# Designing a nanobody against a DUF11 domain-containing protein

The target is a DUF11 domain-containing protein from Alphaproteobacteria, possibly a single domain of it. Its binding site spans strands and loops that mix acidic side chains with prolines and other nonpolar residues.

Target sequence: MTVEIEDAGGEVTLDCQPTRDGDELVFAYTLTNTGGGDIYVLDALPEMDPETGQARVNLDSAVITRGEDDFAHILRGIAPLPKDRTVSVRIIPLATKLPAGATLERRLTVDIPLHETGPYHPDLPIGKYRQRDIRGVILTAQYLAASAEGFGATPVDFAPGLFRVFARNTVGEAASVSCRFSTRGLSILVRTDDFPRP

Starting nanobody (VHH): QVQLVESGGGSVQAGGSLRLSCAASGSTISNYLMGWYRQAPGKQRELVAAILDEDIIIYADFVKGRFTISRDNAKNTVYLQMNSLKPEDTAVYYCKAIKLGGYGSSDSYKYWGQGTQVTVSS

Co-folded model of the target and the binder:
């Protein structure tokens, strides 16, 4: 098992302590804003409460996909658009404000065995999955700096302390920090609409 | 809401066999990833086996062909056939159901049973 931090030289540093806690992978991580201005961490996904139909926040959610490098990618940020599908609205997570010099502690758990999750393919039939062995996982945390061109932030009434954020090019302006956790004996259930069974 | 009840645990001598059952109610499990997990005293709970359908079955390395997971959708039940049992297999065995898809790992999408004790004496 090895842990490597991939810092893109931006305004945020990552301290990440991934572990395998029996039936879960656990990421205890801290983000530190080392820049001169506010940043907004894109880790709060709004979801629909299945009982009430009302919007709520899930700080334990992540986009999970199998990467081409035999790592599972765990993203707390803006999900990439599916290549084979048209979506009506791009989903941008709500954001936590992180002032200059401040830190943010987060704990994310991911079930073992892993399975792909995401906002654009919520309900696949059971026969549309397959198993893949993976060499580890990469956790990526995305943020948007308040200095981004055209930046704006609006408080969210149903989730005090969270913001809707945007920029002229929100996707292109979002920056990331990553934690690579290399470990053996993991597999992921992959969504595969395009591959019929043999 | 899905409710899971495990049964079939008990005491056996090393080399023996047990068959665990996990009966589900409240919803059909045909669309769920079903799994068996175990927790020995003082240890973390760990995956034993998981099944989505006949083509997607996952076993932990320590199983080494000794256990077989299966499901019977008509009975809404998942089984774990445990053969060649060893003292280190002694644990509480839990059934888990996970509805695949969705956004994140919300507790609204996963359910645990109460567990059944398996004791293997040397």
């Amino acid at each position: 098992m090895t842990v490597e931090i991939e810092d893109a030289g931006g305004e945020v540093t990552l301290d990440c302590q991934p572990t395998r806690d029996g039936d879960e992978l656990v990421f205890a991580y801290t983000l530190t804003n080392t820049g001169g201005g506010d940043i907004y961490v894109l880790d709060a996904l709004p979801e629909m409460d299945p009982e009430t139909g009302q919007a709520r926040v899930n700080l334990d959610s992540a986009v999970i996909t199998r990467g081409e490098d035999d790592f599972a990618h765990i993203l707390r940020g803006i999900a990439p658009l599916p290549k084979d599908r048209t979506v009506s609205v791009r989903i941008i997570p709500l954001a936590t404000k992180l002032p200059a010099g401040a830190t943010l502690e987060r704990r994310l758990t991911v079930d073992i065995p892993l399975h792909e999750t995401g906002p654009y393919h919520p309900d696949l039939p059971i026969g549309k999955y397959r198993q893949r062995d993976i060499r580890g996982v990469i956790l990526t945390a995305q943020y948007l700096a308040a200095s981004a061109e055209g930046f704006g932030a609006t408080p969210v009434d149903f989730a005090p302390g969270l913001f809707r954020v945007f920029a002229r090019n929100t996707v292109g302006e979002a920056a990331s920090v990553s934690c690579r956790f290399s470990t053996r004996g993991l597999s992921i259930l992959v969504r595969t609409d395009d591959f019929p069974r043999p | 809401q899905v409710q899971l009840v495990e049964s079939g645990g008990g005491s056996v001598q090393a080399g023996g066999s047990l068959r665990l059952s996990c009966a589900a109610s409240g919803s059909t499990i045909s669309n769920y990833l079903m799994g068996w997990y175990r927790q020995a005293p003082g240890k973390q709970r760990e995956l034993v086996a998981a099944i989505l359908d006949e083509d997607i079955i996952i076993y932990a390395d320590f199983v080494k062909g000794r256990f077989t997971i299966s499901r019977d959708n008509a009975k809404n039940t998942v089984y774990l056939q445990m053969n060649s049992l060893k003292p280190e297999d002694t644990a509480v065995y839990y059934c888990k159901a996970i509805k695949l898809g969705g956004y994140g790992s919300s507790d609204s999408y996963k359910y645990w049973g109460q567990g059944t004790q398996v004791t293997v004496s040397s």

All structures and effects on binding here are computed from a model of the interface, not measured. Each mutant is made from, and compared with, the parent sequence, meaning the best design so far. Numbering is sequential along each chain, and residues belong to the binder unless marked as the target's. CDR1, CDR2 and CDR3 are the nanobody's variable loops.

## Nonpolar contacts across the loops

Q: In CDR2, Ile58 rests against target Pro113 and Gln131; in CDR3, Leu100 meets target His115 and Tyr129. How would you characterise Ile58→Leu/Leu100→Asp?

A: Unfavourable: predicted binding suffers greatly. No reliable pose emerges. Burying a charge at position 100 may be costly, but neither replacement is tested alone.

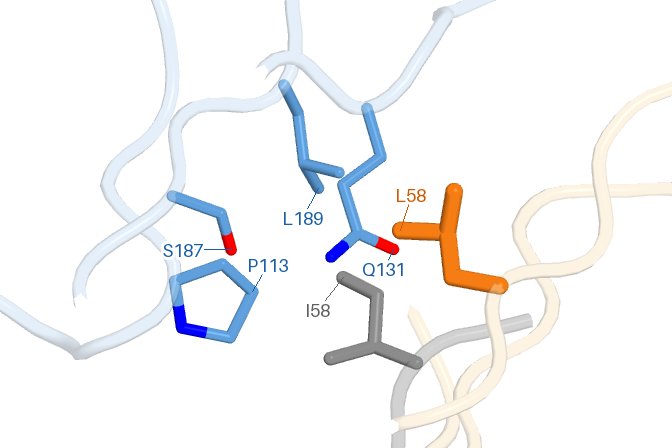
Ile58→Leu, with the old side chain gray, the new one orange, and target Pro113, Gln131, Ser187 and Leu189 blue. Each close-up shows one of several predicted models, with close polar atoms joined by dashes; the description keeps to bonds found in a majority of the models.

Q: Leu33 in CDR1 lies against target Leu189, while Ile57 in CDR2 grazes target Gln131. Claim: Leu33→Arg/Ile57→Val makes a better binder. Agree or disagree?

A: Disagree; it is predicted to bind far worse. Arg33 hydrogen-bonds to the backbone of target Pro113, and Val57 stays peripheral. In the framework, Tyr37 loses its hydrogen bond to target Ile112, and Arg45 its backbone bond and salt bridge to target Asp23. Accommodating arginine may shift the binder off these anchors.

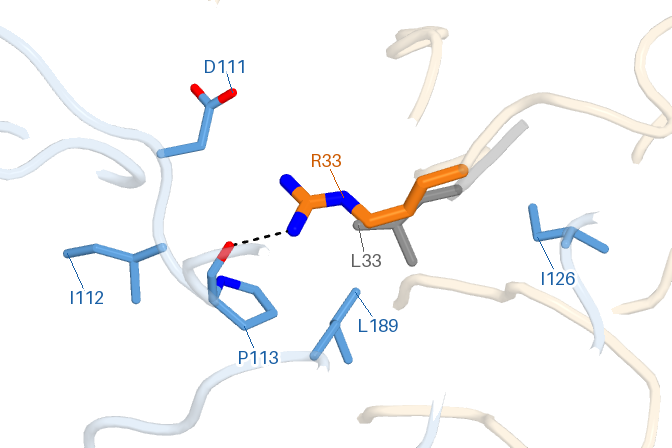
Leu33→Arg beside target Ile112, Pro113 and Leu189.

Q: Ile58 contacts target Pro113 and Gln131. In CDR3, Ile98 touches target Asp111, and Tyr103 target Gly118 and Pro119. Is the effect of Ile58→Ala/Ile98→Gly/Tyr103→Gln positive, negative or null?

A: Strongly negative for predicted affinity. The binder cannot be placed with confidence, perhaps because so much nonpolar surface disappears at once.

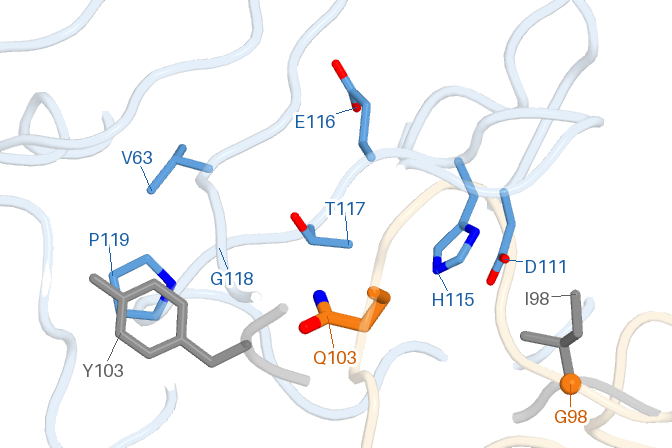
Tyr103→Gln/Ile98→Gly laid onto the parent's pose, near target Asp111, Gly118 and Pro119.

Q: Leu33 touches target Leu189, and Gly102 in CDR3 makes backbone hydrogen bonds with target Gly118 and Pro122. What verdict would you give Leu33→Gly/Gly102→Ala?

A: Unfavourable; computed binding drops sharply. The pose is uncertain. Losing leucine's packing is a plausible cause, though the alanine could contribute.

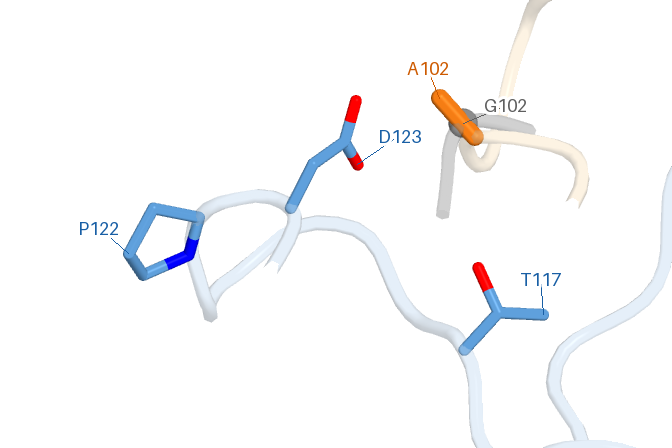
Gly102→Ala beside target Thr117, Pro122 and Asp123.

## CDR2 and the middle of CDR3

Q: Ser30 in CDR1 brushes target Ile126. In CDR3, Tyr103 covers target Gly118 and Pro119, and Ser105 skims target Asp60, Ser61 and Thr109. Would Ser30→His/Tyr103→Ile/Ser105→Gln tighten or loosen the grip?

A: Neither, the prediction suggests. His30 stays marginal, Ile103 adds target Leu45, Pro46 and Glu47, and Gln105 bonds to the backbone of target Asp111. Losses elsewhere, including Lys110's salt bridge to target Glu24, may offset these gains.

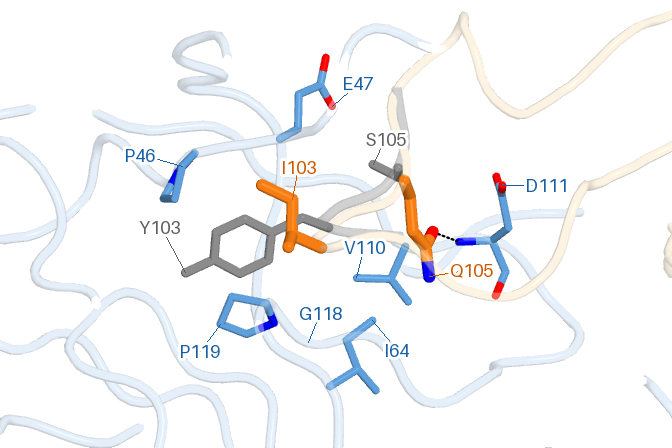
Tyr103→Ile/Ser105→Gln among target Pro46, Glu47, Asp111 and Pro119.

Q: Ile56 in CDR2 leans on target Tyr129 and Arg130; Asp107 in CDR3 has no stable partner. True or false: Ile56→Thr/Asp107→Ala would cost some binding?

A: False; it gains predicted binding and becomes the parent sequence. Thr56 makes only light contact, and Ala107 nothing lasting. Tyr103 reaches target Ala62 and Ser105 bonds to target Glu47 and Arg56, while Gly102 loses its bond to target Gly118. Removing a negative charge may help CDR3 settle against this acidic target.

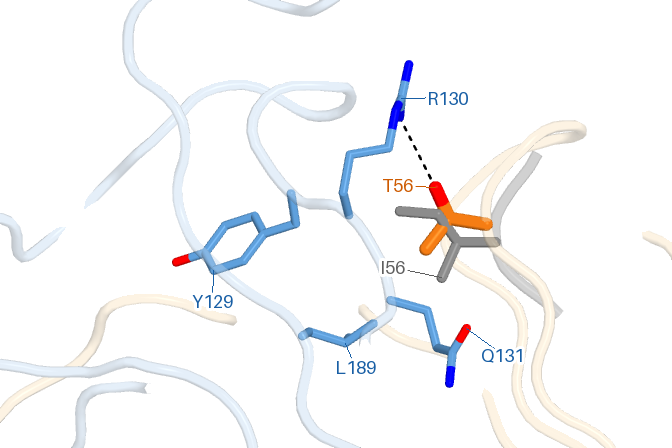
Ile56→Thr beside target Tyr129, Arg130 and Gln131.

Q: Thr56 grazes target Tyr129, Gly102's backbone now bonds to target Thr117, and Ser105 bonds to target Glu47 and Arg56. How does Thr56→Ile/Gly102→Pro/Ser105→Asn affect binding?

A: Unfavourably: modelled binding suffers. Ile56 meets target Tyr129, Pro102 bonds to target Gly118, and Asn105 to target Thr109. However, Tyr103 leaves target Ala62, Val63 and Gly118, possibly because rigid proline reshapes the loop.

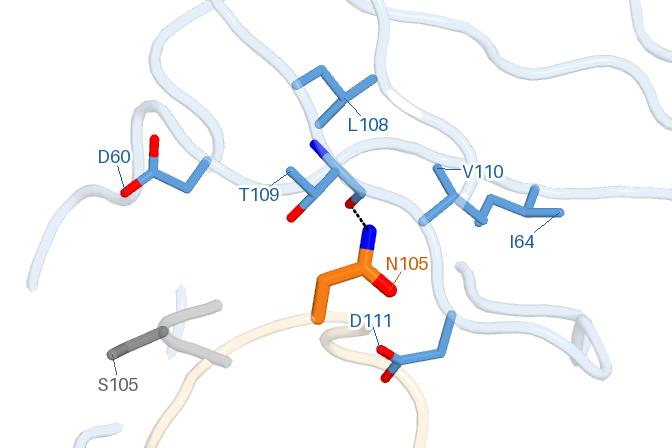
Ser105→Asn near target Asp60, Thr109 and Asp111, with the old binder laid onto the new pose.

Q: Leu52 in CDR2 sits against target Ile126 and Tyr129, and Ile58 against target Pro113 and Gln131. Lys99 in CDR3 forms a salt bridge with target Asp123. Claim: Leu52→Phe/Ile58→Asn/Lys99→His binds better. Agree or disagree?

A: Disagree; predicted binding is far worse. Phe52 trades target Tyr129 for Leu189, Asn58 bonds to target Gln131 but leaves Pro113, and the salt bridge disappears. A polar amide probably covers proline's nonpolar ring poorly, although any of the replacements could contribute.

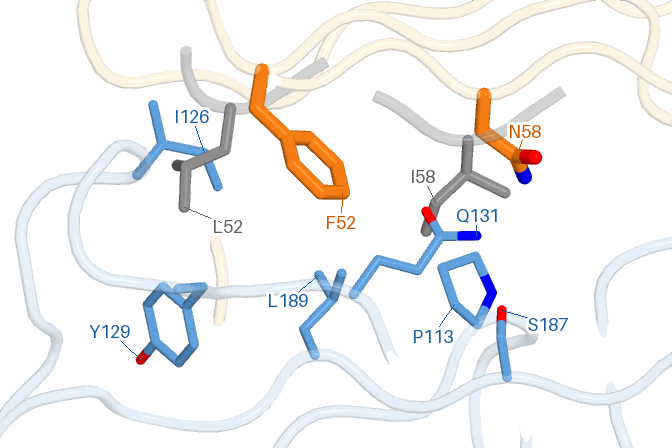
Leu52→Phe/Ile58→Asn among target Pro113, Ile126, Gln131 and Leu189.

## CDR3 along the target's loops

Q: Gly102 bonds to target Thr117 and Ser105 to target Glu47 and Arg56, while Ser108 lacks a steady contact. Is Gly102→Tyr/Ser105→Asn/Ser108→Asp positive, negative or null for affinity?

A: Positive, by prediction, and this becomes the parent sequence. Tyr102 lies against target Pro122, Asn105 bonds to target Thr109, and Asp108 forms a salt bridge with target Arg56. Tyr103 adds a bond to the backbone of target Pro46. Ring packing and charge pairing may both help.

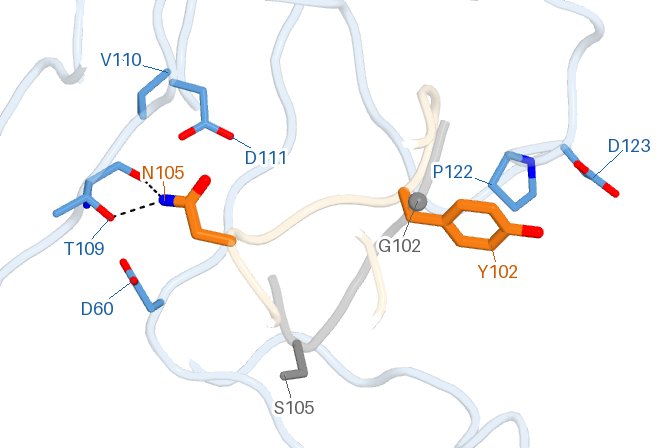
Ser105→Asn/Gly102→Tyr near target Thr109 and Pro122, with the old binder laid onto the new pose.

Q: Lys99 now only brushes target His115 and Asp123, Tyr102 touches target Pro122, and Asn105 bonds to target Thr109. What is your verdict on Lys99→Thr/Tyr102→Ile/Asn105→Asp?

A: Unfavourable; expected binding falls steeply. No dependable pose is available to explain it, but making the loop more negative may repel the acidic site.

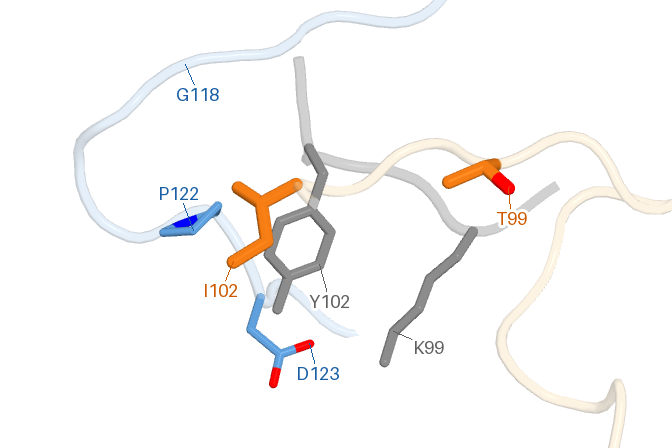
Tyr102→Ile/Lys99→Thr laid onto the parent's pose, near target Gly118, Pro122 and Asp123.

Q: Leu52 contacts target Ile126, Tyr129 and Leu189. Gly101's backbone bonds to target Gly118 and Tyr129, and Tyr102 meets target Pro122. Would Leu52→Val/Gly101→Val/Tyr102→His tighten or loosen the grip?

A: Likely neither; computed binding is similar. Val52 loses target Tyr129 and Val101 loses the backbone bonds. His102 may compensate by bonding to target Gly118 and Asp123.

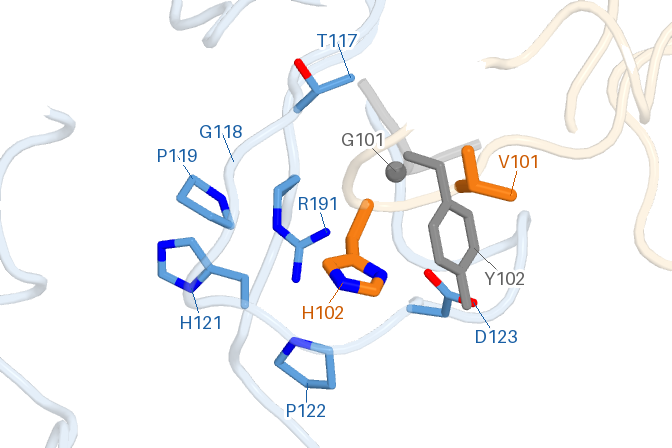
Tyr102→His/Gly101→Val beside target Gly118, Pro122 and Asp123.

Q: Tyr102 rests on target Pro122. Tyr103 touches target Leu45, Ser61, Gly118 and Pro119 and bonds to target Pro46. True or false: Tyr102→Phe/Tyr103→Ser would cost binding?

A: False; predicted binding is retained. Phe102 keeps target Pro122, suggesting that the hydroxyl is dispensable there. Ser103 touches target Ser61 and bonds to the backbone of target Ala62, perhaps making up for the missing ring.

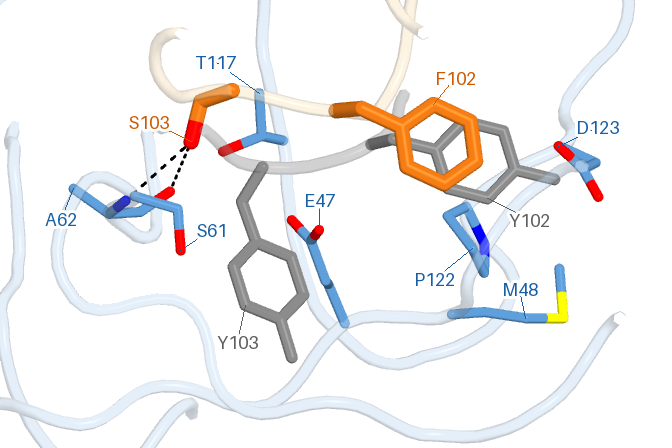
Tyr103→Ser/Tyr102→Phe near target Ser61, Ala62 and Pro122.

Q: Thr28 in CDR1 has no stable contact, Tyr102 meets target Pro122, and Gly104 skims target Asn58, Asp60 and Ser61. How would you characterise Thr28→Ser/Tyr102→Lys/Gly104→Ala?

A: Neutral: modelled binding is essentially unaltered. Ser28 stays unengaged, while Lys102 contacts target Gly118 and Pro119. Ala104 fits against target Ala62 and Ile64, with a backbone bond to the former. Losing Tyr102's ring and Tyr103's bond to target Pro46 may cancel the benefit.

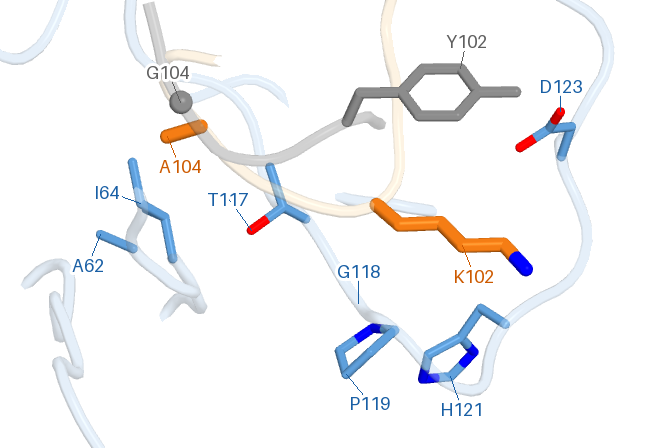
Tyr102→Lys/Gly104→Ala among target Ala62, Ile64, Gly118 and Pro119.

Q: Asp53 in CDR2 grazes target Gly127, Gly104 skims target Asn58, Asp60 and Ser61, and Tyr109 in CDR3 has no lasting partner. Claim: Asp53→Ser/Gly104→Val/Tyr109→Gln binds better. Agree or disagree?

A: Agree; it is predicted to bind better and becomes the parent sequence. Val104 nestles against target Ala62 and Ile64, and its backbone bonds to target Ser61 and Ala62. Tyr103 gains target Val63, though Asp108 loses its salt bridge. Ser53 and Gln109 make only glancing contacts. Valine plausibly suits this nonpolar patch, but its effect is not isolated.

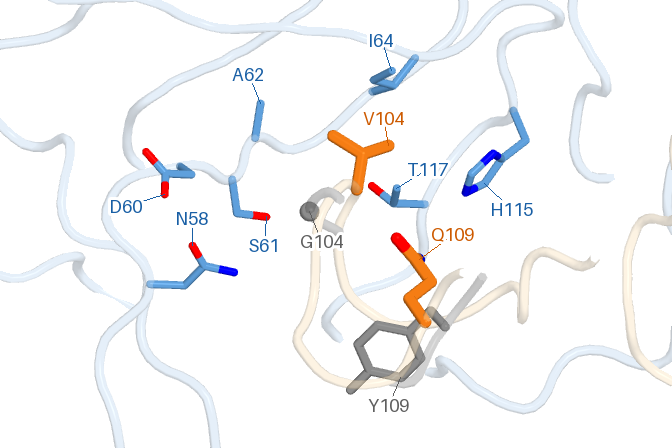
Gly104→Val/Tyr109→Gln near target Ser61, Ala62, Ile64 and His115.

Q: Leu100 lies against target His115 and Tyr129, and Gly101 bonds to target Gly118. Tyr103 touches target Leu45, Glu47, Ala62, Val63 and Pro119. Is Leu100→Lys/Gly101→Asn/Tyr103→Thr positive, negative or null?

A: Strongly negative for computed affinity. No convincing pose is found. As with aspartate earlier, a charge at position 100 may be unwelcome, though both mutants carry other replacements.

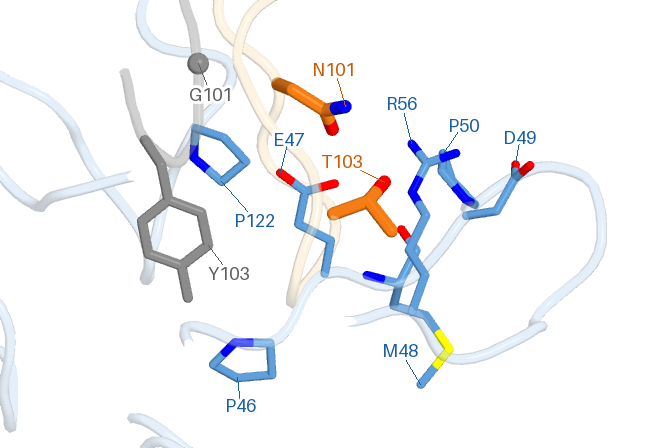
Tyr103→Thr/Gly101→Asn laid onto the parent's pose, near target Pro46, Glu47 and Pro122.

Q: Ile57 has no steady contact, Gly101 bonds to target Gly118, and the well-packed Tyr103 bonds to the backbone of target Pro46. What verdict would you give Ile57→Leu/Gly101→Ser/Tyr103→Phe?

A: Unfavourable; predicted binding goes down. Leu57 brushes target Gln131, and Ser101 and Phe103's backbone bond to target Asp123. Of tyrosine's packing partners, Phe103 keeps only target Pro119, and Ala50 in CDR2 loses target Pro113. A shifted loop seems a likelier cause than the missing hydroxyl alone, since Ile103 is tolerated in an earlier mutant.

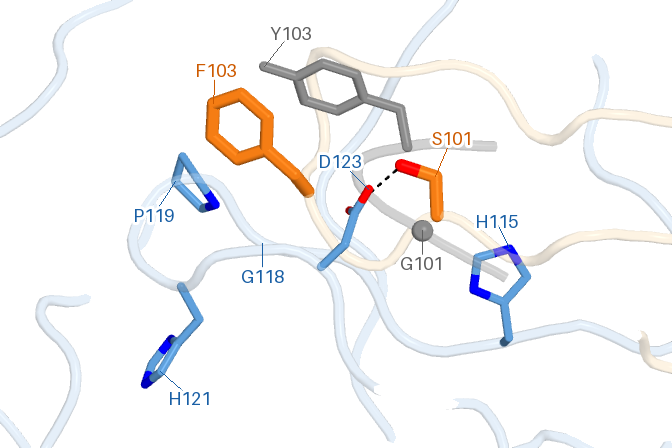
Tyr103→Phe/Gly101→Ser near target Gly118, Pro119 and Asp123, with the old binder laid onto the new pose.

## The whole interface

The best design carries Asp53→Ser/Ile56→Thr/Gly102→Tyr/Gly104→Val/Ser105→Asn/Asp107→Ala/Ser108→Asp/Tyr109→Gln. It is predicted to bind far better than the starting nanobody, with a confidently modelled interface.

Final sequence: QVQLVESGGGSVQAGGSLRLSCAASGSTISNYLMGWYRQAPGKQRELVAAILSEDTIIYADFVKGRFTISRDNAKNTVYLQMNSLKPEDTAVYYCKAIKLGYYVNSADQKYWGQGTQVTVSS

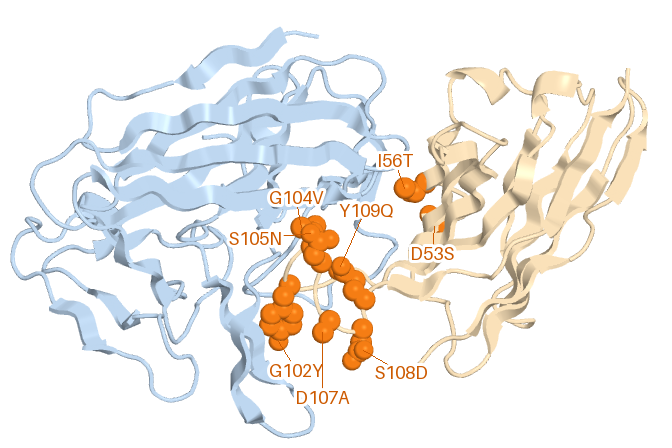
The final complex, with the target pale blue, the binder pale orange, and side chains that differ from the start as orange spheres.

The predictions favour keeping the polar anchors, although these are never replaced directly: Tyr37, Gln44 and Arg45 around target Asp21 to Asp23, and Lys96 and Lys110 at target Asp111. They also favour nonpolar Leu33, Leu52, Ile58 and Leu100 over target Pro113, His115, Ile126, Tyr129 and Leu189.

In CDR3, the favoured combination is Gly101 bonding to target Gly118, an aromatic ring at 102 against target Pro122, Tyr103 reaching target Leu45 and Val63, a compact nonpolar residue at 104 beside target Ala62 and Ile64, and a hydrogen-bonding Asn105. Positions 102 and 103 accept several alternatives, depending on their neighbours.

Avoid replacing Leu33 or Ile58, putting a charge at 100, or placing an acid at 105. Each accompanies a large predicted loss, though always alongside other replacements.